Student: The target is a DUF1902 domain-containing protein from Methyloversatilis: MENYRVRCSWDEEAKVWYVEDSNVPGLAAEAPTFEGLVSMLERRVPELLDENDVSDGTEIPLEITSSSHRVVHRHAA

The starting nanobody, numbered sequentially along its chain, is: EVQLVESGGGLVQAGGSLRLSCAASGFDISGNRITWYRQAPGKEREWVAAIDFDGEEMYADSVKGRFTISRDNSKNTVYLQMNSLKPEDTAVYYCNVRINQGGRKAEPYWGQGTQVTVSS

Here is the predicted structure of the unmutated complex.
């Protein structure tokens, strides 16, 4: 089975990092800093998995990622 | 259709109080995290407070002790009680939810905002 994963993105309008995509059911979270979001995830993910009666032992491997997509422009001649 | 409608804003003197409402439709607030943001003219939008599905409350340092978030699931409404208001609290206040409409990705939904103006 695939490990639990959380993909985080920056919301430029809201000025927060947030959970954009995850295989943890029902997960929603945001924070002004990435470190704040990670701390929240470490607390909330186990709570959500216990609430959904998911049996996965005492240690829960969690992959937390973030990505940025930018467009850069060549200077016009 | 997911909708959020803010109300309760207005003009108030410094030291005063207002209660904002965020009326939700198209989804149940009881299973979701609802967040208040604010944005003053010429400034970036700022996270203010959130209430999670289990009732856990979170606040930005700038509003702790003055603002209280709450909800009434029977009315599908979230509230922001704002006490000891300061001129720097002047902003448009928005509520937000990020929910999966049958998918894996959380999509953001915003209300139209309600203006709060605090005079000195």
């Amino acid at each position: 089975m695939e490990n639990y994963r959380v993909r985080c993105s920056w919301d430029e309008e809201a000025k927060v990092w947030y959970v954009e995509d995850s295989n943890v059911p029902g997960l929603a979270a945001e924070a002004p800093t990435f470190e704040g979001l990670v701390s929240m995830l470490e607390r909330r993910v186990p709570e959500l998995l216990d609430e959904n009666d998911v049996s996965d032992g005492t240690e829960i491997p969690l992959e937390i990622t973030s990505s940025s997509h930018r467009v850069v422009h060549r200077h016009a001649a | 259709e997911v909708q959020l409608v803010e109300s309760g804003g207005g003009l108030v003197q410094a030291g005063g109080s207002l209660r904002l409402s965020c009326a939700a439709s198209g989804f149940d607030i009881s299973g979701n995290r609802i967040t208040w943001y604010r944005q003053a003219p010429g400034k970036e939008r700022e996270w203010v407070a959130a209430i999670d599905f289990d009732g856990e409350e979170m606040y930005a340092d700038s509003v702790k002790g003055r603002f209280t978030i709450s909800r009434d699931n029977s009315k599908n409404t979230v509230y922001l009680q704002m006490n000891s208001l300061k001129p720097e609290d002047t902003a448009v206040y928005y509520c937000n939810v990020r929910i999966n409409q049958g998918g894996r990705k959380a999509e953001p939904y915003w209300g139209q905002g309600t203006q709060v103006t605090v005079s000195s």

Tutor: Every verdict on binding comes from a modelled interface, so structures and outcomes alike are computed rather than measured.

Student: What does Arg33→Val/Thr35→Lys/Asp52→Glu do to the nanobody?

Tutor: It is expected to reduce affinity. In CDR1, Arg33 lies against the target's Ala28, Ala29, Glu30 and Met40 and pairs with the Glu30 charge; valine reaches only Met40. Lys35 supplies a replacement salt bridge to Glu30, while in CDR2, Glu52 switches from the target's Arg44 to Arg43. Framework Arg45 also loses the target's Glu13–Ala14 loop. No single mutation can be blamed.

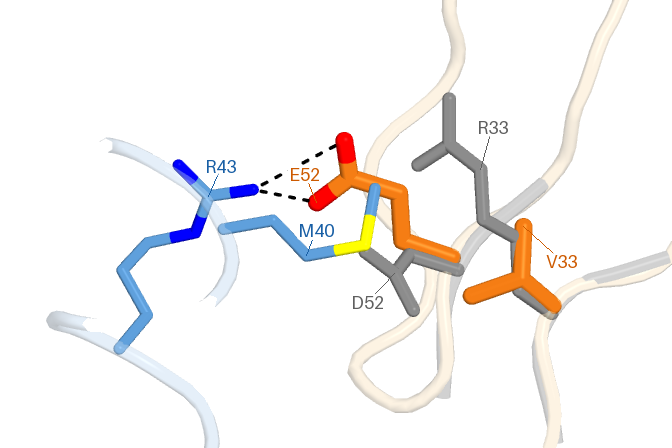
Arg33→Val and Asp52→Glu by target Met40 and Arg43, with the old binder laid onto the new pose; old side chains are gray, new ones orange and target residues blue. Only one of the repeated predictions is pictured each time, with dashes for its possible hydrogen bonds; the description keeps to bonds found in a majority of the models.

Student: And Phe53→Leu/Gly102→Asp/Lys105→Arg?

Tutor: Predicted binding is improved, and this becomes the parent. In CDR3, Arg105 gains packing and a salt bridge with the target's Glu20, though it stays near the like-charged Arg7. Leu53 only grazes the target's Leu48, where phenylalanine packed, and position 102 has no lasting contact before or after. The new bridge may help, but the three mutations share the credit.

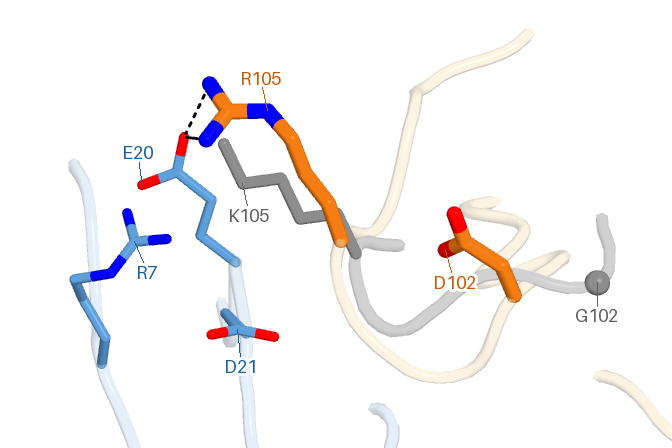
Lys105→Arg and Gly102→Asp, with target Arg7, Glu20 and Asp21.

Student: How does Ala50→Gly/Asp54→Gly/Arg98→Tyr fare?

Tutor: It is expected to be a much weaker binder, with no reliable pose. In the parent, Ala50 just brushes the target's Glu30, Asp54 pairs with its Arg44, and CDR3's Arg98 pairs with its Asp11 while resting on Tyr18. Removing two salt bridges could explain the result, and two added glycines may also loosen CDR2.

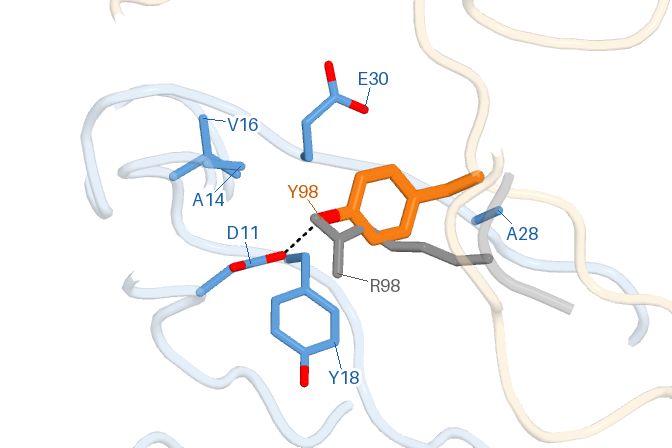
Arg98→Tyr, with target Asp11, Tyr18 and neighbouring residues.

Student: What about Asp54→Gln/Met58→Tyr/Arg104→Tyr?

Tutor: This mutant is a poorer predicted binder. Gln54 trades the salt bridge to the target's Arg44 for a hydrogen bond and packing on Leu48. Tyr58 sits on the target's Met40 as methionine did, and position 104 remains marginal. The backbone hydrogen bond between the binder's Ala106 and the target's Glu20 disappears too, so either polar loss could matter.

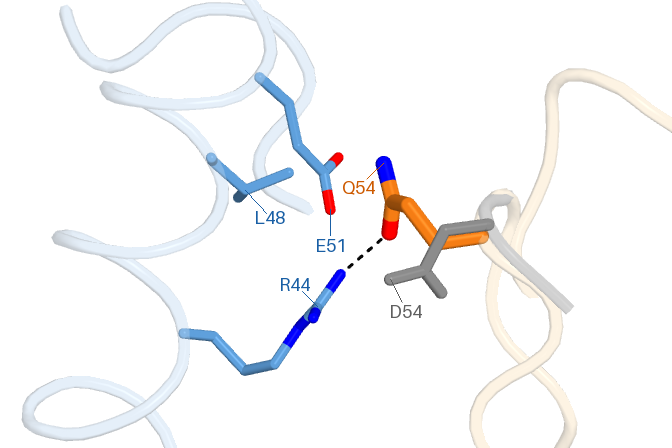
Asp54→Gln, with target Arg44, Leu48 and Glu51.

Student: What happens with Glu56→Ser?

Tutor: It is predicted to be deleterious. Glu56 reaches from CDR2 to both Arg43 and Arg44 on the target's helix. Serine escapes the nearby negative charge of the target's Glu47, but seems too short to hold any contact.

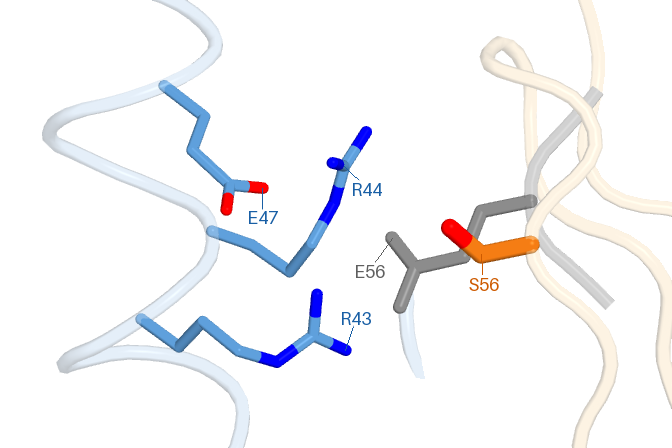
Glu56→Ser, with target Arg43, Arg44 and Glu47.

Student: And Met58→Asn?

Tutor: That is expected to enhance affinity, so it joins the parent. Methionine packs against the target's Met40, whereas asparagine only skims Met40 and Arg43, and the binder's Thr35 loses its hydrogen bond to the target's Glu30. The contacts don't explain the gain. Perhaps a smaller polar residue suits this edge of CDR2.

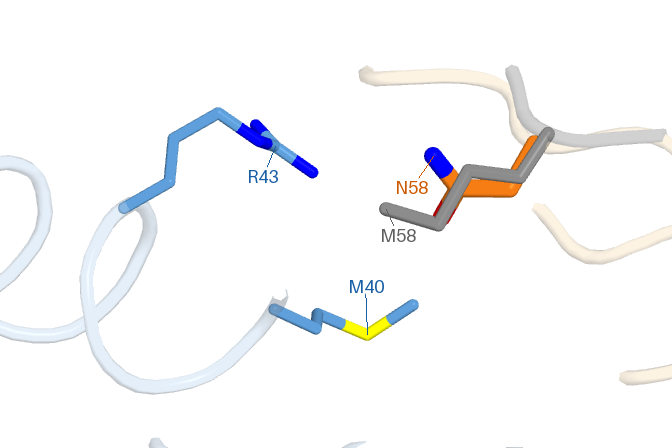
Met58→Asn, with target Met40 and Arg43.

Student: What comes of Asp52→Gly/Leu53→Tyr/Arg104→Trp?

Tutor: Predicted binding is sharply reduced. Tyr53 packs on the target's Arg44 and hydrogen-bonds to Glu51, and Trp104 makes a backbone hydrogen bond with the target's Ser22, where both old residues made only glancing contact. But Gly52 gives up the salt bridge to Arg44. That loss may outweigh the additions, though the bulky aromatics could carry their own cost.

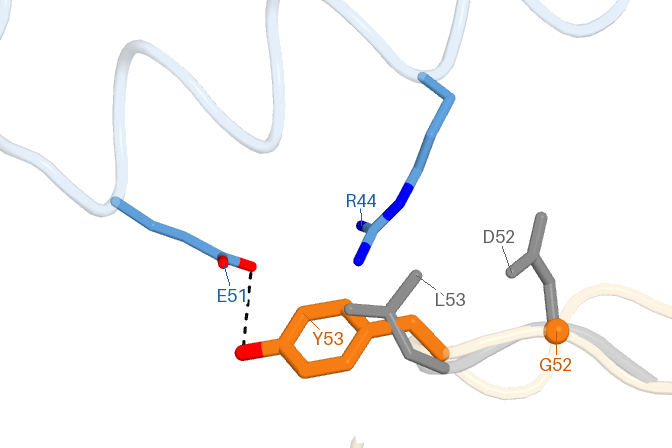
Leu53→Tyr and Asp52→Gly by target Arg44 and Glu51, with the old binder laid onto the new pose.

Student: How about Arg33→Leu?

Tutor: It is expected to be a weaker binder. Leucine still covers the target's Ala28–Glu30 strand, but cannot form a salt bridge. The binder's Thr35 and Tyr37 now hydrogen-bond to Glu30 in place of Trp47, and its Arg45 loses packing on the target's Glu13 and Ala14. Hydrophobic cover alone apparently cannot replace arginine.

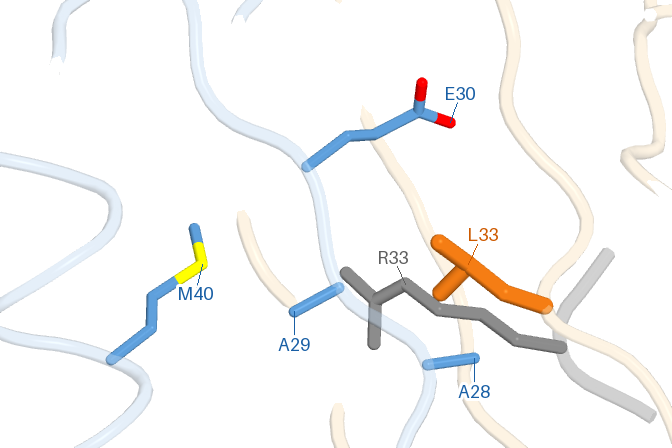
Arg33→Leu, with target Ala28, Ala29, Glu30 and Met40.

Student: What does the reversion Arg105→Lys do?

Tutor: It is predicted to be neutral, and the parent keeps arginine. In this background lysine also packs on the target's Glu20 and forms the salt bridge. Either long cation appears to serve, which cautions against crediting the earlier triple mutant's gain to arginine alone.

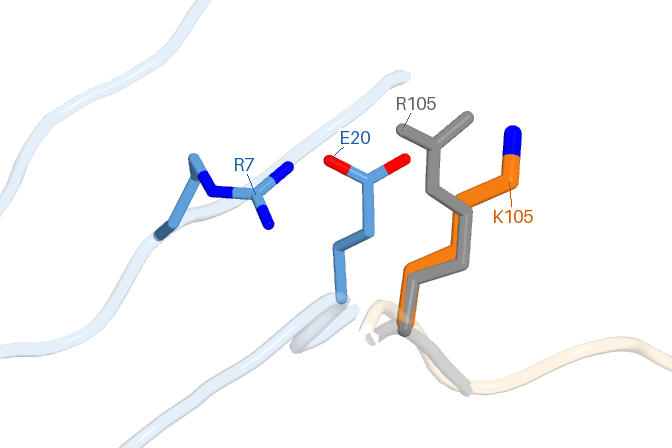
Arg105→Lys, with target Arg7 and Glu20.

Student: And Thr35→Asn?

Tutor: Predicted binding is reduced. The parent's Thr35 hardly meets the target's Glu30, while asparagine packs against it and adds a hydrogen bond, so the contacts don't account for the decline. One possibility is that the β-branched threonine better supports the nanobody's own strand.

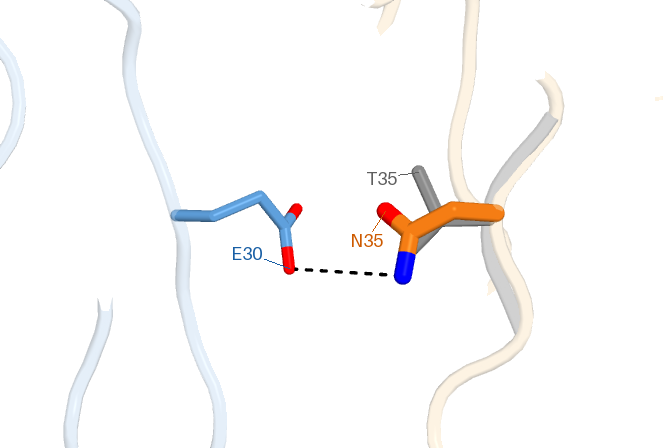
Thr35→Asn, with target Glu30.

Student: What is the prediction for Arg33→His/Glu56→Arg/Arg98→Ile?

Tutor: It is a far poorer predicted binder, and no convincing complex emerges. The mutations remove the parent's salt bridges to the target's Glu30, Arg43, Arg44 and Asp11, and Arg56 would bring a positive charge toward two target arginines. Their separate costs can't be read from this mutant.

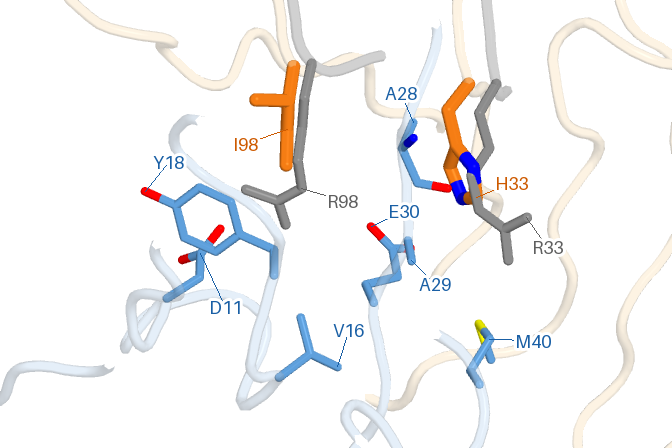
Arg33→His and Arg98→Ile, with target Asp11, Tyr18, Glu30 and neighbouring residues.

Student: What about Arg33→Lys?

Tutor: It is expected to reduce affinity greatly. Lysine keeps the salt bridge to the target's Glu30 and the packing on Ala28, but misses Ala29, and the binder's Glu56 stops packing on the target's Arg44. These small changes hardly explain so large a drop. Since leucine also falls short, the site may need arginine's flat, charged guanidinium group, which offers both a packing surface and several hydrogen-bond donors.

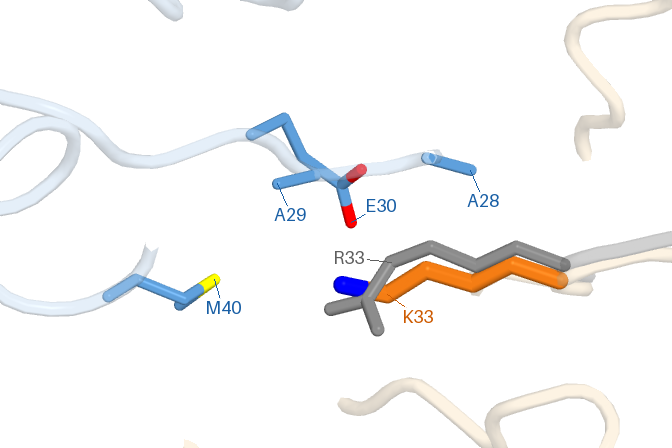
Arg33→Lys, with target Ala28, Ala29, Glu30 and Met40.

Student: And Glu56→Gln?

Tutor: Predicted binding is essentially unchanged, so Glu56 stays. Glutamine gives up both salt bridges, but still packs on the target's Arg44 and hydrogen-bonds to Arg43 and Glu47, the latter formerly a like-charge neighbour. Taken with serine, this suggests that reach and polarity matter more here than charge.

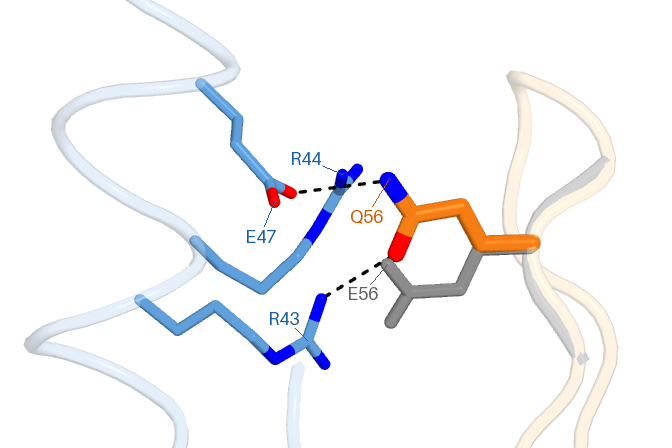
Glu56→Gln, with target Arg43, Arg44 and Glu47.

Student: How does Leu53→Ile compare?

Tutor: It is expected to bind about as well, and is not carried forward. Leucine lightly touches the target's Gly26, Arg44 and Leu48, while isoleucine settles against Gly26 in a loop. This CDR2 position seems indifferent to how the aliphatic side chain branches.

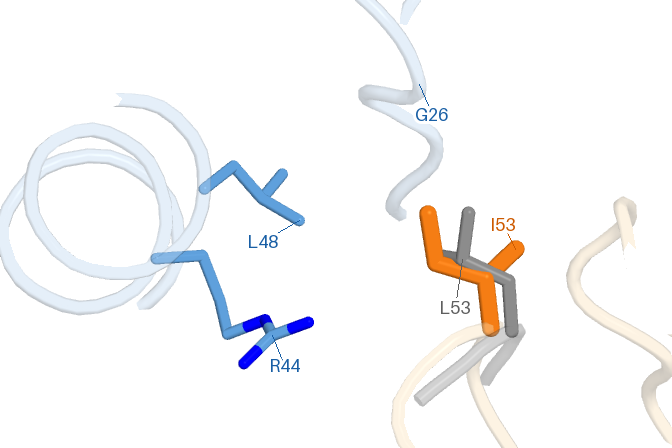
Leu53→Ile, with target Gly26, Arg44 and Leu48.

Student: What does Ala106→Met do?

Tutor: This mutation is predicted to be neutral, leaving the parent as it is. Both residues make the same backbone-to-backbone hydrogen bond from CDR3 to the target's Glu20, and methionine adds some packing there. The main chain probably provides the useful contact.

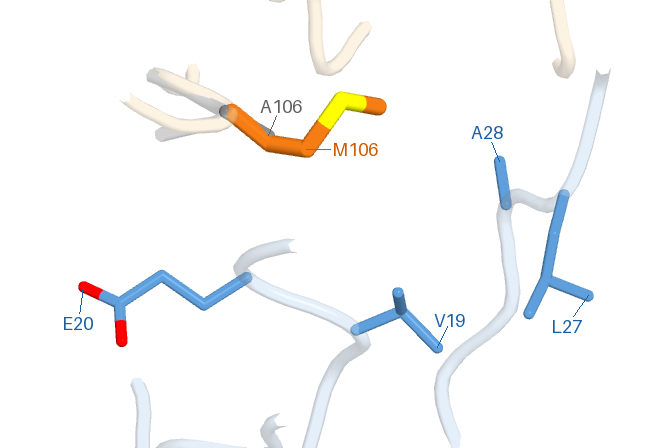
Ala106→Met, with target Val19, Glu20, Leu27 and Ala28.

Student: And Arg98→Glu?

Tutor: It is predicted to be strongly deleterious, with no dependable pose. Arg98 lies on the target's Tyr18 and pairs with Asp11. Glutamate is shorter and would face that aspartate with a like charge, plausibly turning attraction into repulsion.

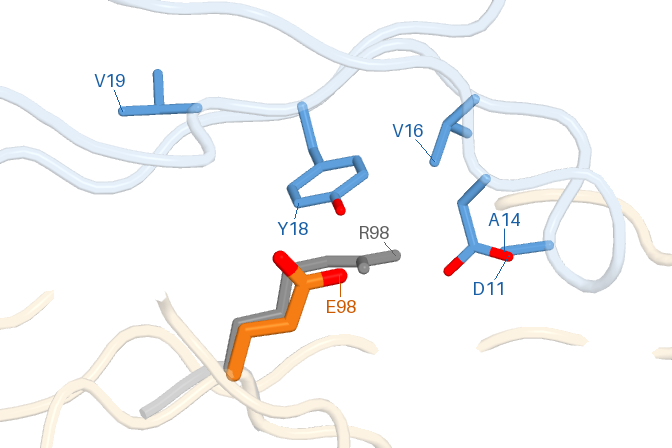
Arg98→Glu laid onto the parent's pose, with target Asp11, Tyr18 and neighbouring residues.

Student: What about Asp52→Ser/Glu56→Ser/Pro108→Leu?

Tutor: The mutant is expected to be a far weaker binder, and its placement on the target is uncertain. The serines remove two of the three CDR2 carboxylates facing the target's Arg43 and Arg44. Pro108 only brushes the target's Asp11, but may help shape CDR3. Ser56 is already unfavorable alone in an earlier parent; any further cost could come from either of the other mutations.

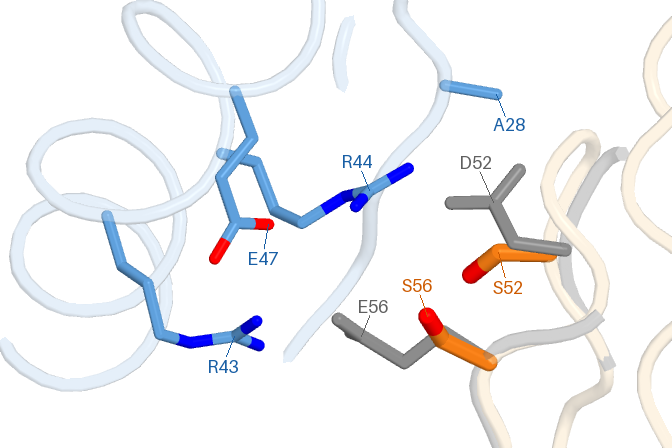
Glu56→Ser and Asp52→Ser laid onto the parent's pose, with target Ala28, Arg43, Arg44 and Glu47.

Student: How does Arg33→Trp fare?

Tutor: Predicted binding is greatly reduced. Tryptophan covers the same target strand as arginine and reaches Met40, but offers Glu30 a hydrogen bond instead of a salt bridge. Elsewhere the binder's Arg45 and Arg105 lose packing, and Thr35 and Tyr37 replace Trp47 in hydrogen-bonding to Glu30. A broad side chain without charge seems no more adequate than lysine's charge without breadth.

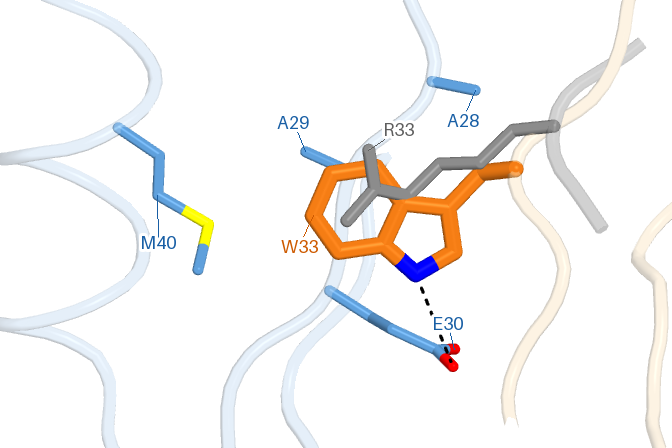
Arg33→Trp, with target Ala28, Ala29, Glu30 and Met40.

Student: And Arg98→Phe?

Tutor: It is a much poorer predicted binder, with no trustworthy pose. A phenyl ring could in principle stack on the target's Tyr18, but cannot replace arginine's salt bridge to Asp11. Every substitution tried here removes the positive charge and leaves the pose unresolved, suggesting that this pairing anchors CDR3.

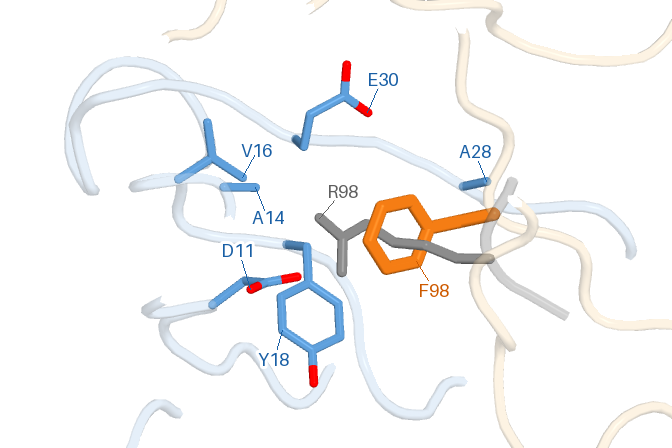
Arg98→Phe, with target Asp11, Tyr18 and neighbouring residues.

Student: Which design comes out best overall?

Tutor: The one carrying Phe53→Leu/Met58→Asn/Gly102→Asp/Lys105→Arg, which is a far better predicted binder than the start and has a confidently modelled interface. Its sequence is: EVQLVESGGGLVQAGGSLRLSCAASGFDISGNRITWYRQAPGKEREWVAAIDLDGEENYADSVKGRFTISRDNSKNTVYLQMNSLKPEDTAVYYCNVRINQDGRRAEPYWGQGTQVTVSS

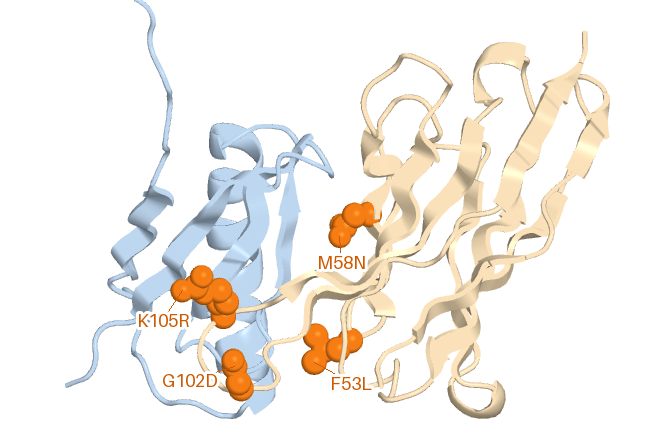
The final complex, with the target pale blue, the binder pale orange and side chains that differ from the start as orange spheres.

Student: So what does this target want from a binder?

Tutor: The predictions favor two arginines on the target's strands: Arg33 across Ala28–Glu30, and Arg98 against Asp11 and Tyr18. Toward the target's helical Arg43 and Arg44, they favor an acidic CDR2. Position 56 needs a long polar side chain, glutamate or glutamine, and Asp52 and Asp54 look worth keeping, although they are changed only in combinations.

At the target's Glu20, arginine or lysine suits binder position 105, alongside a backbone hydrogen bond from 106. Asparagine is preferred to methionine at 58, and leucine or isoleucine serves at 53. The framework's Tyr37, Glu44, Arg45, Trp47 and Trp110 complete the interface around the target's Glu13–Val16 and Glu30, but are never varied.

The predictions argue against replacing Arg33, even with lysine, removing the positive charge at 98, shortening 56 to serine or putting asparagine at 35. Extra contacts alone, as with Trp33 or Met106, bring no predicted gain.